# Nanobody design against a Sulfolobaceae DUF5622 domain-containing protein

Target sequence: MLKHGKYIYVDLGNKYLKVRVLKSRDENSPDRYVLTRFVTKYRPRNVEIVKLDNLPIEVRDKITNYFL

Starting nanobody, numbered sequentially like the target: QVQLVESGGGSVQAGGSLRLSCAASGSLFDFFLVGWFRQAPGKEREGVAALLTRRGRAYYADSVKGRFTVSLDNAKNTVYLQMNSLKPEDTALYYCAASDLLGYDPLDPEFFGYWGQGTQVTVSA

Predicted complex (target, then binder):
């Protein structure tokens, strides 16, 4: 179980993707990010929102390929 | 909620073939990944093969590459594992699994939340 991670949202422009961050993993490692299927058009509150361009390229490619 | 039921296990001589099936009670397209794991006595459960349901890309453990093929029949909600050139080392309980998550390693069992009960594969020398 991924019980020690936290959730962030990735801004995709027209929607937001919920992503789980494994805080024990290296900041630049693509294995730090676990994609969920949850997407919302409403800007979430009280949660970290990051731009797609700020993610490691491997993670950006996965998000682009699956959600855009 | 979704149920996964494996079938097709059995005993076979080394060099033989088996095809495992995993029937789902709901749409497998609703998951990121579906795949197969195995566990031999006294060992940790390990990933064997997984398939991205939407893209059809397959991932294999190095130990089975070229011998095993994972596939999905979406109309039947069934995932298959074709196992060829079987070795005694392939003896294990084989599990079907599915995941709502897409992590860095598509064969890491930690990311899978839906599991079948397993089907035994025994390969004799």
């Amino acid at each position: 179980m991924l019980k020690h991670g936290k959730y962030i949202y990735v801004d995709l422009g027209n929607k937001y993707l919920k992503v789980r961050v494994l805080k024990s993993r290296d900041e630049n490692s693509p294995d730090r990010y676990v994609l969920t299927r949850f997407v919302t058009k409403y800007r979430p509150r009280n949660v970290e929102i990051v731009k797609l361009d700020n993610l490691p390229i491997e993670v950006r490619d996965k998000i682009t390929n699956y959600f855009l | 909620q979704v149920q996964l039921v494996e079938s097709g296990g059995g005993s076979v001589q080394a060099g033989g073939s088996l095809r495992l099936s995993c029937a789902a009670s709901g749409s497998l397209f609703d998951f990121f990944l579906v795949g197969w794991f195995r566990q031999a006595p006294g060992k940790e459960r390990e990933g064997v093969a997984a398939l991205l349901t939407r893209r059809g890309r397959a991932y294999y453990a190095d130990s089975v590459k070229g011998r095993f093929t994972v596939s999905l029949d979406n109309a039947k909600n069934t995932v298959y594992l074709q196992m060829n050139s079987l070795k005694p080392e392939d003896t294990a309980l084989y599990y079907c699994a599915a995941s709502d998550l897409l992590g860095y390693d598509p064969l890491d069992p930690e990311f899978f939340g839906y599991w079948g009960q397993g089907t035994q594969v025994t390969v004799s020398a």

All structures and outcomes here come from computational prediction, and none has been checked by experiment.

## Round 1: F32Y and L52I

The nanobody's F32, in CDR1, rests against target residues T36, R37, Y66 and F67, while L52 in CDR2 touches Y66. With both substituted, the modelled interface deteriorates, and the starting sequence remains the working design. The nanobody can no longer be placed reliably. The added hydroxyl at 32 or the shifted branch at 52 could be responsible, and this round cannot separate them.

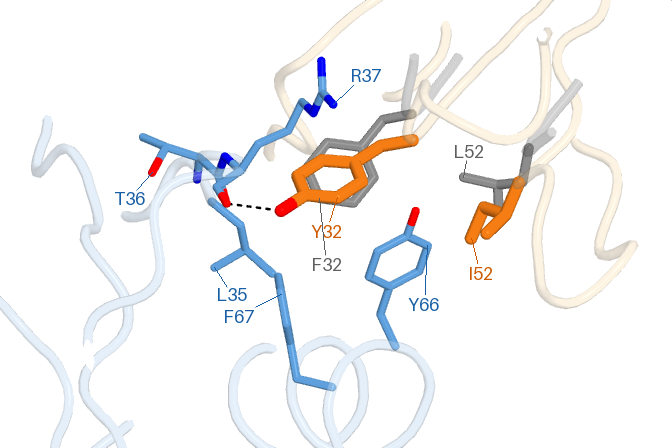
F32Y and L52I near target L35, T36, R37, Y66 and F67, with old side chains in gray, new ones in orange and target residues in blue. These views use one predicted model apiece and draw its polar contacts as dashes; a bond that most other predictions lack is treated as absent in the text.

## Round 2: F29S, R54A and R55K

F29 in CDR1 grazes target R37, and R54 in CDR2 grazes target Y66. Binder R55 lies against target N65 and Y66, hydrogen bonding to N65 and its backbone. Predicted binding is essentially unchanged, so the substitutions are not kept. S29 makes no lasting contact, A54 sits against Y66, and K55 retains the backbone bond and the Y66 contact. Lysine seems able to cover much of arginine's role.

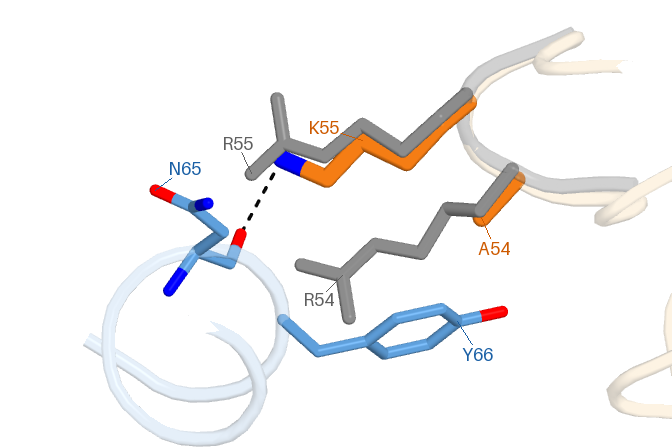
R55K and R54A beside target N65 and Y66.

## Round 3: D30S, R54T and L101D

Binder D30 and R54 only brush target R37 and Y66, respectively, whereas L101 in CDR3 leans on target V34 and T36. The combination is predicted to weaken binding and is dropped. No dependable binding geometry emerges. Replacing a nonpolar contact with a short, charged side chain at 101 is a plausible cause, though the other substitutions may contribute.

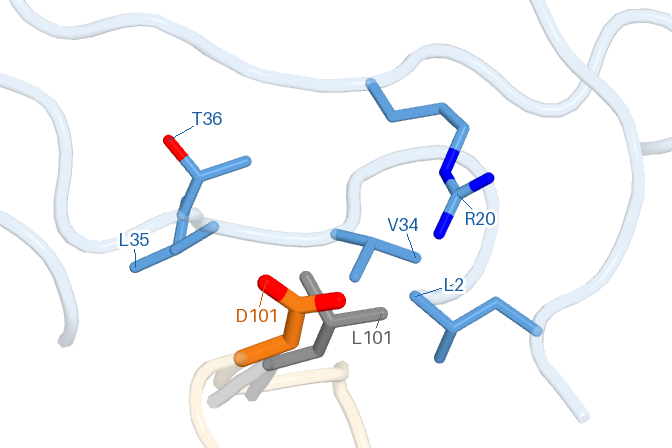
L101D among target L2, R20, V34, L35 and T36.

## Round 4: F29L

This substitution puts a smaller, aliphatic side chain in place of binder F29, which just reaches target R37. The modelled interface holds level, and the working design stays as it is. L29 has no persistent contact with the target, suggesting that the aromatic ring contributes little here.

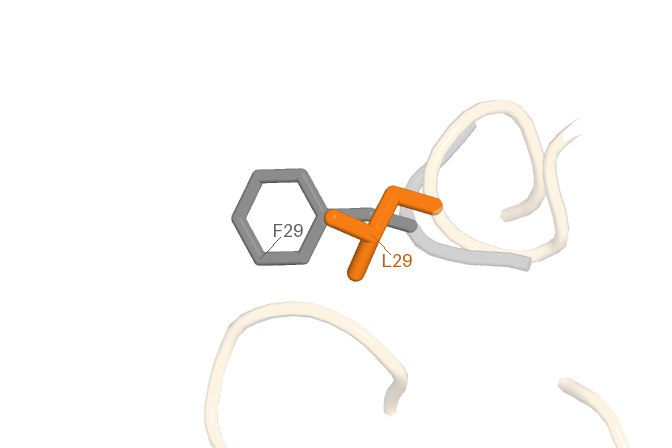
F29L, with no target residue close enough to be drawn.

## Round 5: F29Y and L101D

Binder F29 is marginally in touch with target R37, and L101 sits against target V34 and T36. The modelled interface deteriorates and the pair is discarded. The nanobody's placement becomes uncertain. Since position 29 has tolerated other residues and L101D also featured in round 3, suspicion falls on the aspartate, although it is not tested alone.

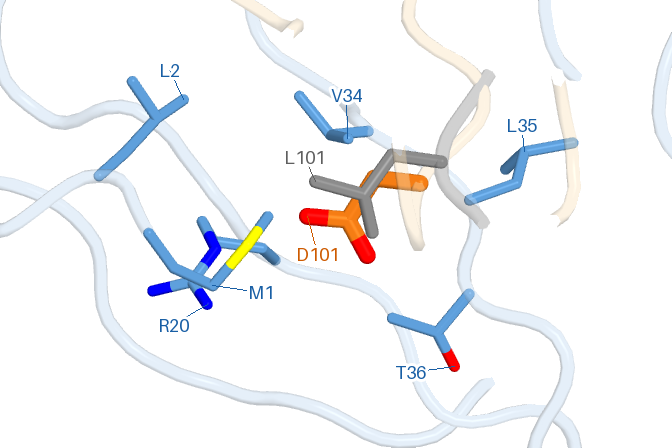
L101D with target M1, L2, R20, V34, L35 and T36.

## Round 6: T53W and L101I

T53 in CDR2 skims target Y66, while binder L101 contacts target V34 and T36. Together these substitutions are predicted to weaken binding, and neither is retained. The prediction yields no trustworthy complex to inspect. Tryptophan may be too bulky at 53, or isoleucine's branching close to the backbone may not suit 101.

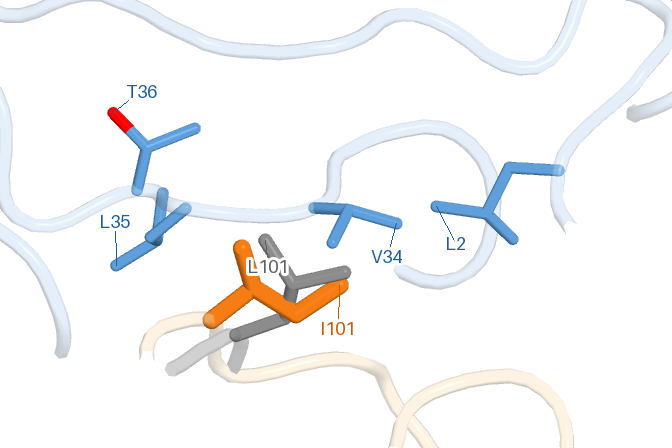
L101I near target L2, V34, L35 and T36.

## Round 7: F31I, G103L and Y104F

F31 in CDR1 lightly touches target R37. In CDR3, the backbone of G103 hydrogen bonds to target K62, and Y104 lies against target P30 and D31. Here the modelled interface deteriorates, leaving the working design unchanged. The nanobody has no well-defined position on the target. Leucine might crowd the loop at 103, but the loss of tyrosine's hydroxyl or the change at 31 could matter as well.

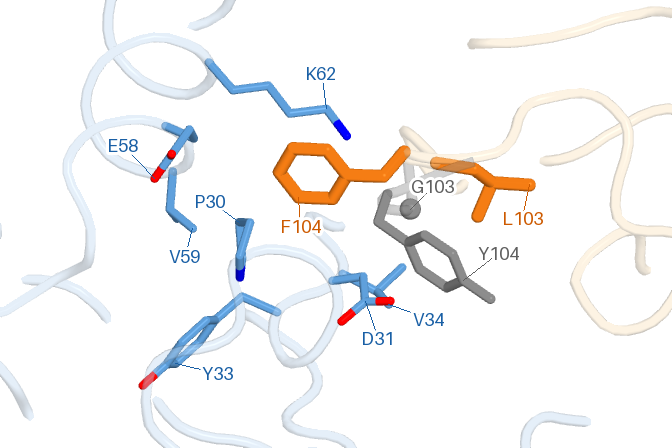
Y104F and G103L with target P30, D31, Y33, V34, E58, V59 and K62.

## Round 8: F29V, L101T and L102I

Binder F29 grazes target R37, and L101 meets target V34 and T36. Binder L102 rests on target L35 and Y66 and forms a backbone-to-backbone hydrogen bond with L35. The set is predicted to weaken binding and is left behind. The model cannot settle on a complex. Adjacent β-branched residues at 101 and 102 could disturb the backbone pairing, though there are no contacts to confirm this.

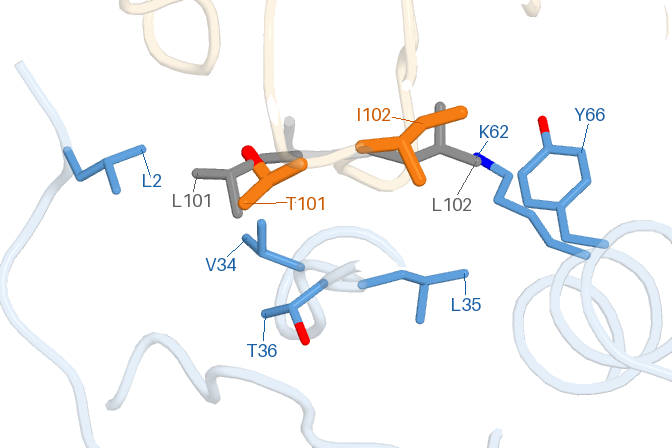
L102I and L101T near target L2, V34, L35, T36, K62 and Y66.

## Round 9: L52I

Binder L52, which touches target Y66, is now substituted on its own. The modelled interface improves, and L52I enters the working design. I52 still contacts Y66, and the backbone of binder Y104 gains a hydrogen bond to target K62. The isomer may seat the loops a little differently, though the local contacts do not explain the gain. This result also implicates F32Y in the outcome of round 1.

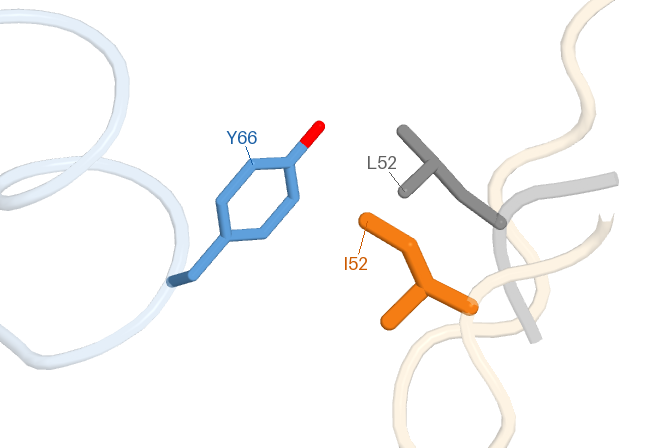
L52I beside target Y66.

## Round 10: F29S and L101F

In the updated working design, the backbone of binder F29 hydrogen bonds to target R37, and L101 still lies against target V34 and T36. The pair makes no appreciable difference to predicted binding and is not adopted. F101 keeps the leucine's partners, while S29 has no stable contact. R37 loses a hydrogen bond to the backbone of binder D30 but gains one with binder T53, plus contact with binder R54. These exchanges may roughly cancel.

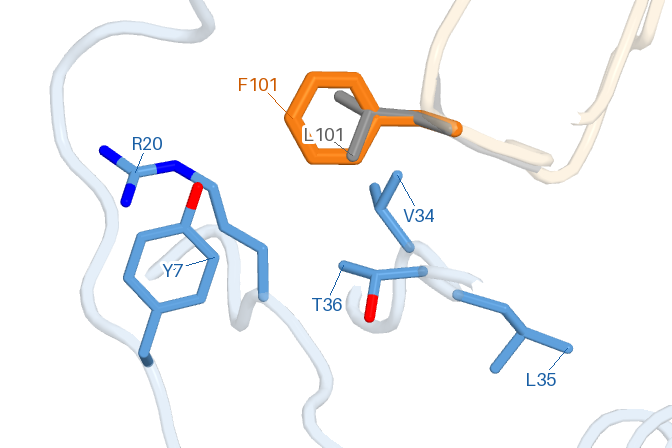
L101F among target Y7, R20, V34, L35 and T36.

## Round 11: L101E and G103P

Binder L101 contacts target V34 and T36, and G103 now only skirts target V34 and K62. The modelled interface improves greatly, and both substitutions join the working design. E101 forms a salt bridge with target R20 while staying against V34. P103 touches the target as lightly as glycine did.

Glutamate, longer than the aspartate tried earlier, may be able to reach the positive charge while its methylene groups cover V34. Proline may stiffen the loop. Neither substitution is isolated, so their shares of the gain are unknown.

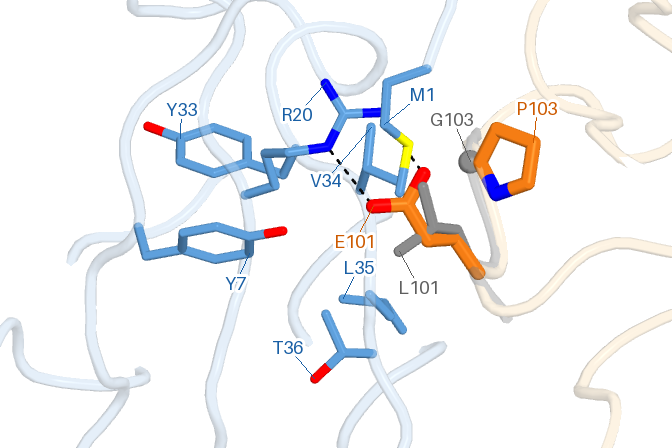
L101E and G103P with target M1, Y7, R20, Y33, V34, L35 and T36.

## Round 12: D30G and F32S

Binder D30 has no consistent target contact at this stage, while F32 nestles among target L35, T36, R37 and F67. These substitutions are predicted to weaken binding sharply and are discarded. G30 gains a backbone hydrogen bond to R37, but S32 retains only R37 among the ring's former partners. The lost nonpolar packing probably outweighs the new bond, and glycine could also loosen CDR1.

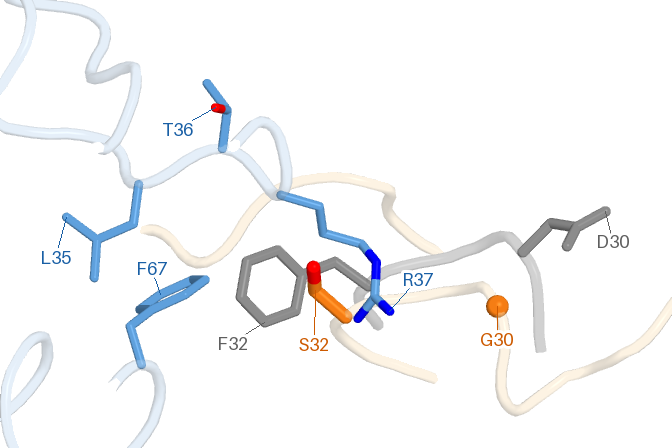
F32S and D30G near target L35, T36, R37 and F67.

## Round 13: F32W and F111Q

Binder F32 contacts target L35, T36, R37 and F67, and F111 in CDR3 covers target L22 and V34. The modelled interface deteriorates severely, so the working design stands.

W32 keeps the old partners and adds target Y66, while binder E101, P103 and Y104 gain contacts with target T36, V34 and K62, respectively. Q111 hydrogen bonds to target R20 but leaves L22 and V34. Uncovering that hydrophobic patch is a likely cost, although tryptophan may also fit poorly despite its added contact.

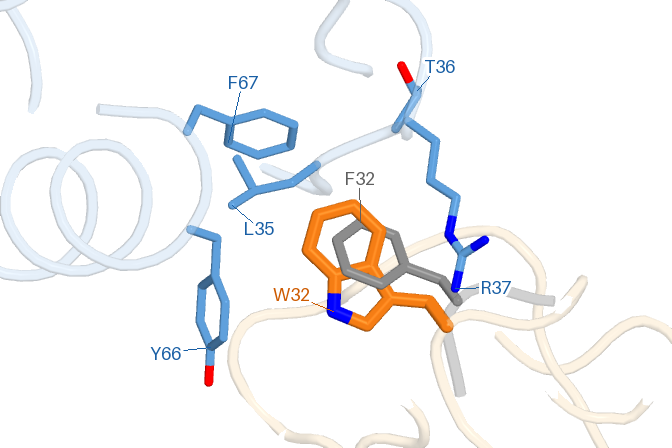
F32W against target L35, T36, R37, Y66 and F67.

## Round 14: F31D and R55I

Binder F31 brushes target R37, while R55 hydrogen bonds to the backbone of target N65 and lies along Y66. Predicted binding weakens substantially, and the pair is not carried forward. The new aspartate remains at the fringe of R37, forming no salt bridge. I55 keeps the Y66 contact, but its side chain cannot donate a hydrogen bond. Lysine preserved that bond in round 2, which points to a need for a long donor at 55, though F31D may share responsibility.

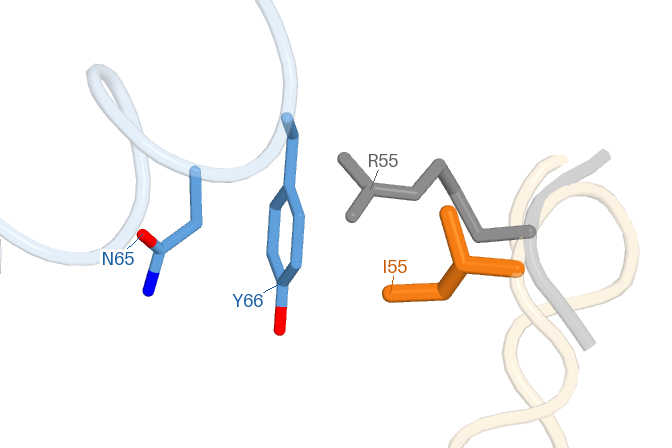
R55I beside target N65 and Y66.

## Round 15: D30T, F31M and L102W

Binder D30 lacks a regular partner, and F31 grazes target R37. Binder L102 pairs its backbone with target L35 and rests against L35 and Y66. The combination is predicted to strengthen binding and becomes the working design.

W102 preserves those interactions and adds packing and a backbone hydrogen bond with target K62, while binder Y104 loses its bond to that residue. T30 brushes R37, and the backbones of binder M31 and T53 hydrogen bond to it. Target Y66 gains contact with binder F32 and a bond from R55 to its backbone. The larger ring plausibly fills the space between L35, K62 and Y66, but the CDR1 substitutions may contribute too.

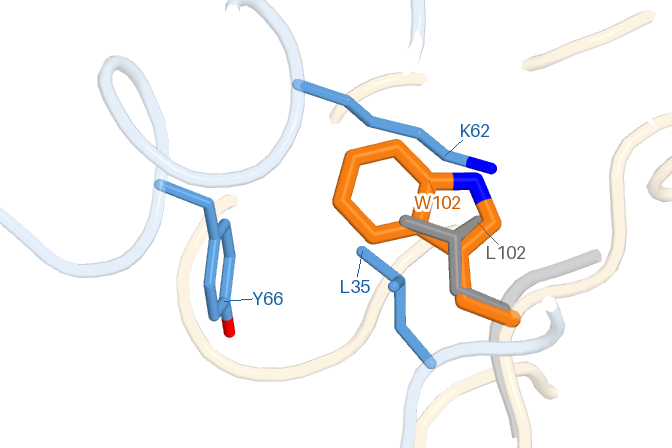
L102W among target L35, K62 and Y66.

## Round 16: I52Q, W102E and F111Y

Binder I52 touches target Y66, W102 lies against and bonds to target L35 and K62 while also meeting Y66, and F111 covers target L22 and V34. The modelled interface deteriorates drastically, and none of the substitutions is kept. No credible arrangement of the complex remains. Each adds polarity at a largely hydrophobic contact, which probably hurts, but their effects cannot be separated.

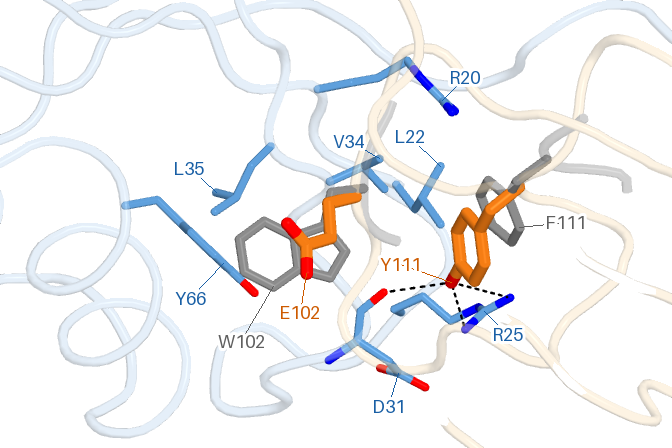
W102E and F111Y with target R20, L22, R25, D31, V34, L35 and Y66.

## Round 17: T30D, E101D and W102L

Binder T30 skims target R37, and E101 pairs with target R20 while touching V34. Binder W102 contacts target L35, K62 and Y66, with backbone bonds to L35 and K62. The substitutions are predicted to weaken binding markedly and are set aside.

D101 keeps the salt bridge and V34 contact and adds target T36. L102 holds L35 and Y66 but loses K62, which bonds to binder Y104 again. The backbone of binder D30 bonds to R37, while those of M31 and T53 let go, and F32 leaves Y66. Much of round 15's network thus unravels, perhaps through loss of the tryptophan. The shorter acid may also hold the loop less favorably.

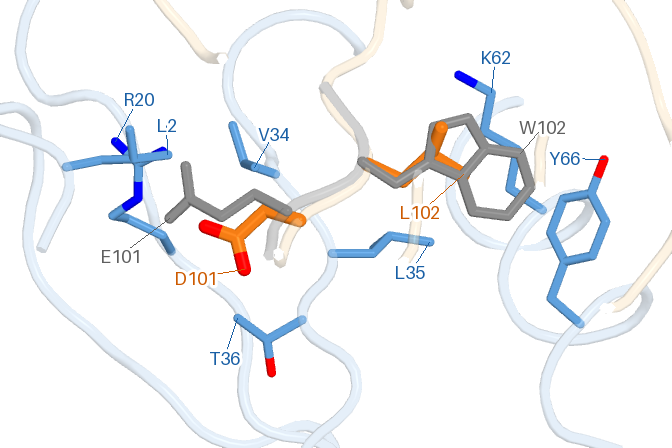
W102L and E101D near target L2, R20, V34, L35, T36, K62 and Y66.

## The final design

The best design is the one from round 15, carrying D30T, F31M, L52I, L101E, L102W and G103P. Its interface is predicted with confidence and is greatly improved over the start.

Final sequence: QVQLVESGGGSVQAGGSLRLSCAASGSLFTMFLVGWFRQAPGKEREGVAALITRRGRAYYADSVKGRFTVSLDNAKNTVYLQMNSLKPEDTALYYCAASDEWPYDPLDPEFFGYWGQGTQVTVSA

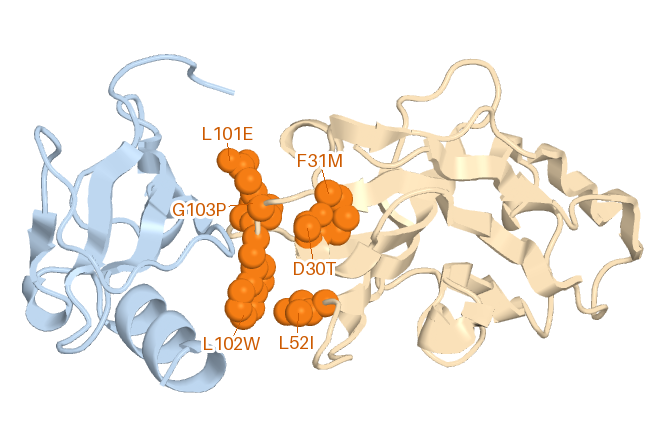
The whole final complex, with the target in pale blue, the nanobody in pale orange and side chains that differ from the start as orange spheres.

## What the predictions favor

The predictions favor hydrophobic coverage of two neighboring target surfaces. Around target L35, Y66 and F67, the preferred binder residues are phenylalanine at 32, isoleucine at 52 and tryptophan at 102, whose backbone pairs with L35. Over target L22 and V34, phenylalanine at binder position 111 is preferred. Of the retained substitutions, only L52I is shown to help by itself.

Polar interactions surround this core. Glutamate at binder 101, together with proline at 103, provides the favored route to a salt bridge with target R20. Binder 55 appears to need a long donor, arginine or lysine, for the target backbone at N65 or Y66. Binder M31 and T53 hydrogen bond to target R37, the CDR3 backbone bonds to target K62, and binder Y104 rests on target P30 and D31. Binder 29 tolerates serine or leucine. Binder R54 sits near the like charge of R37, though no round shows a gain from replacing it.

The predictions argue against small or polar replacements in the hydrophobic core, aspartate at binder 101 and loss of the donor at 55, although this evidence comes from combined substitutions. An added hydrogen bond or contact does not ensure stronger predicted binding when existing packing is given up.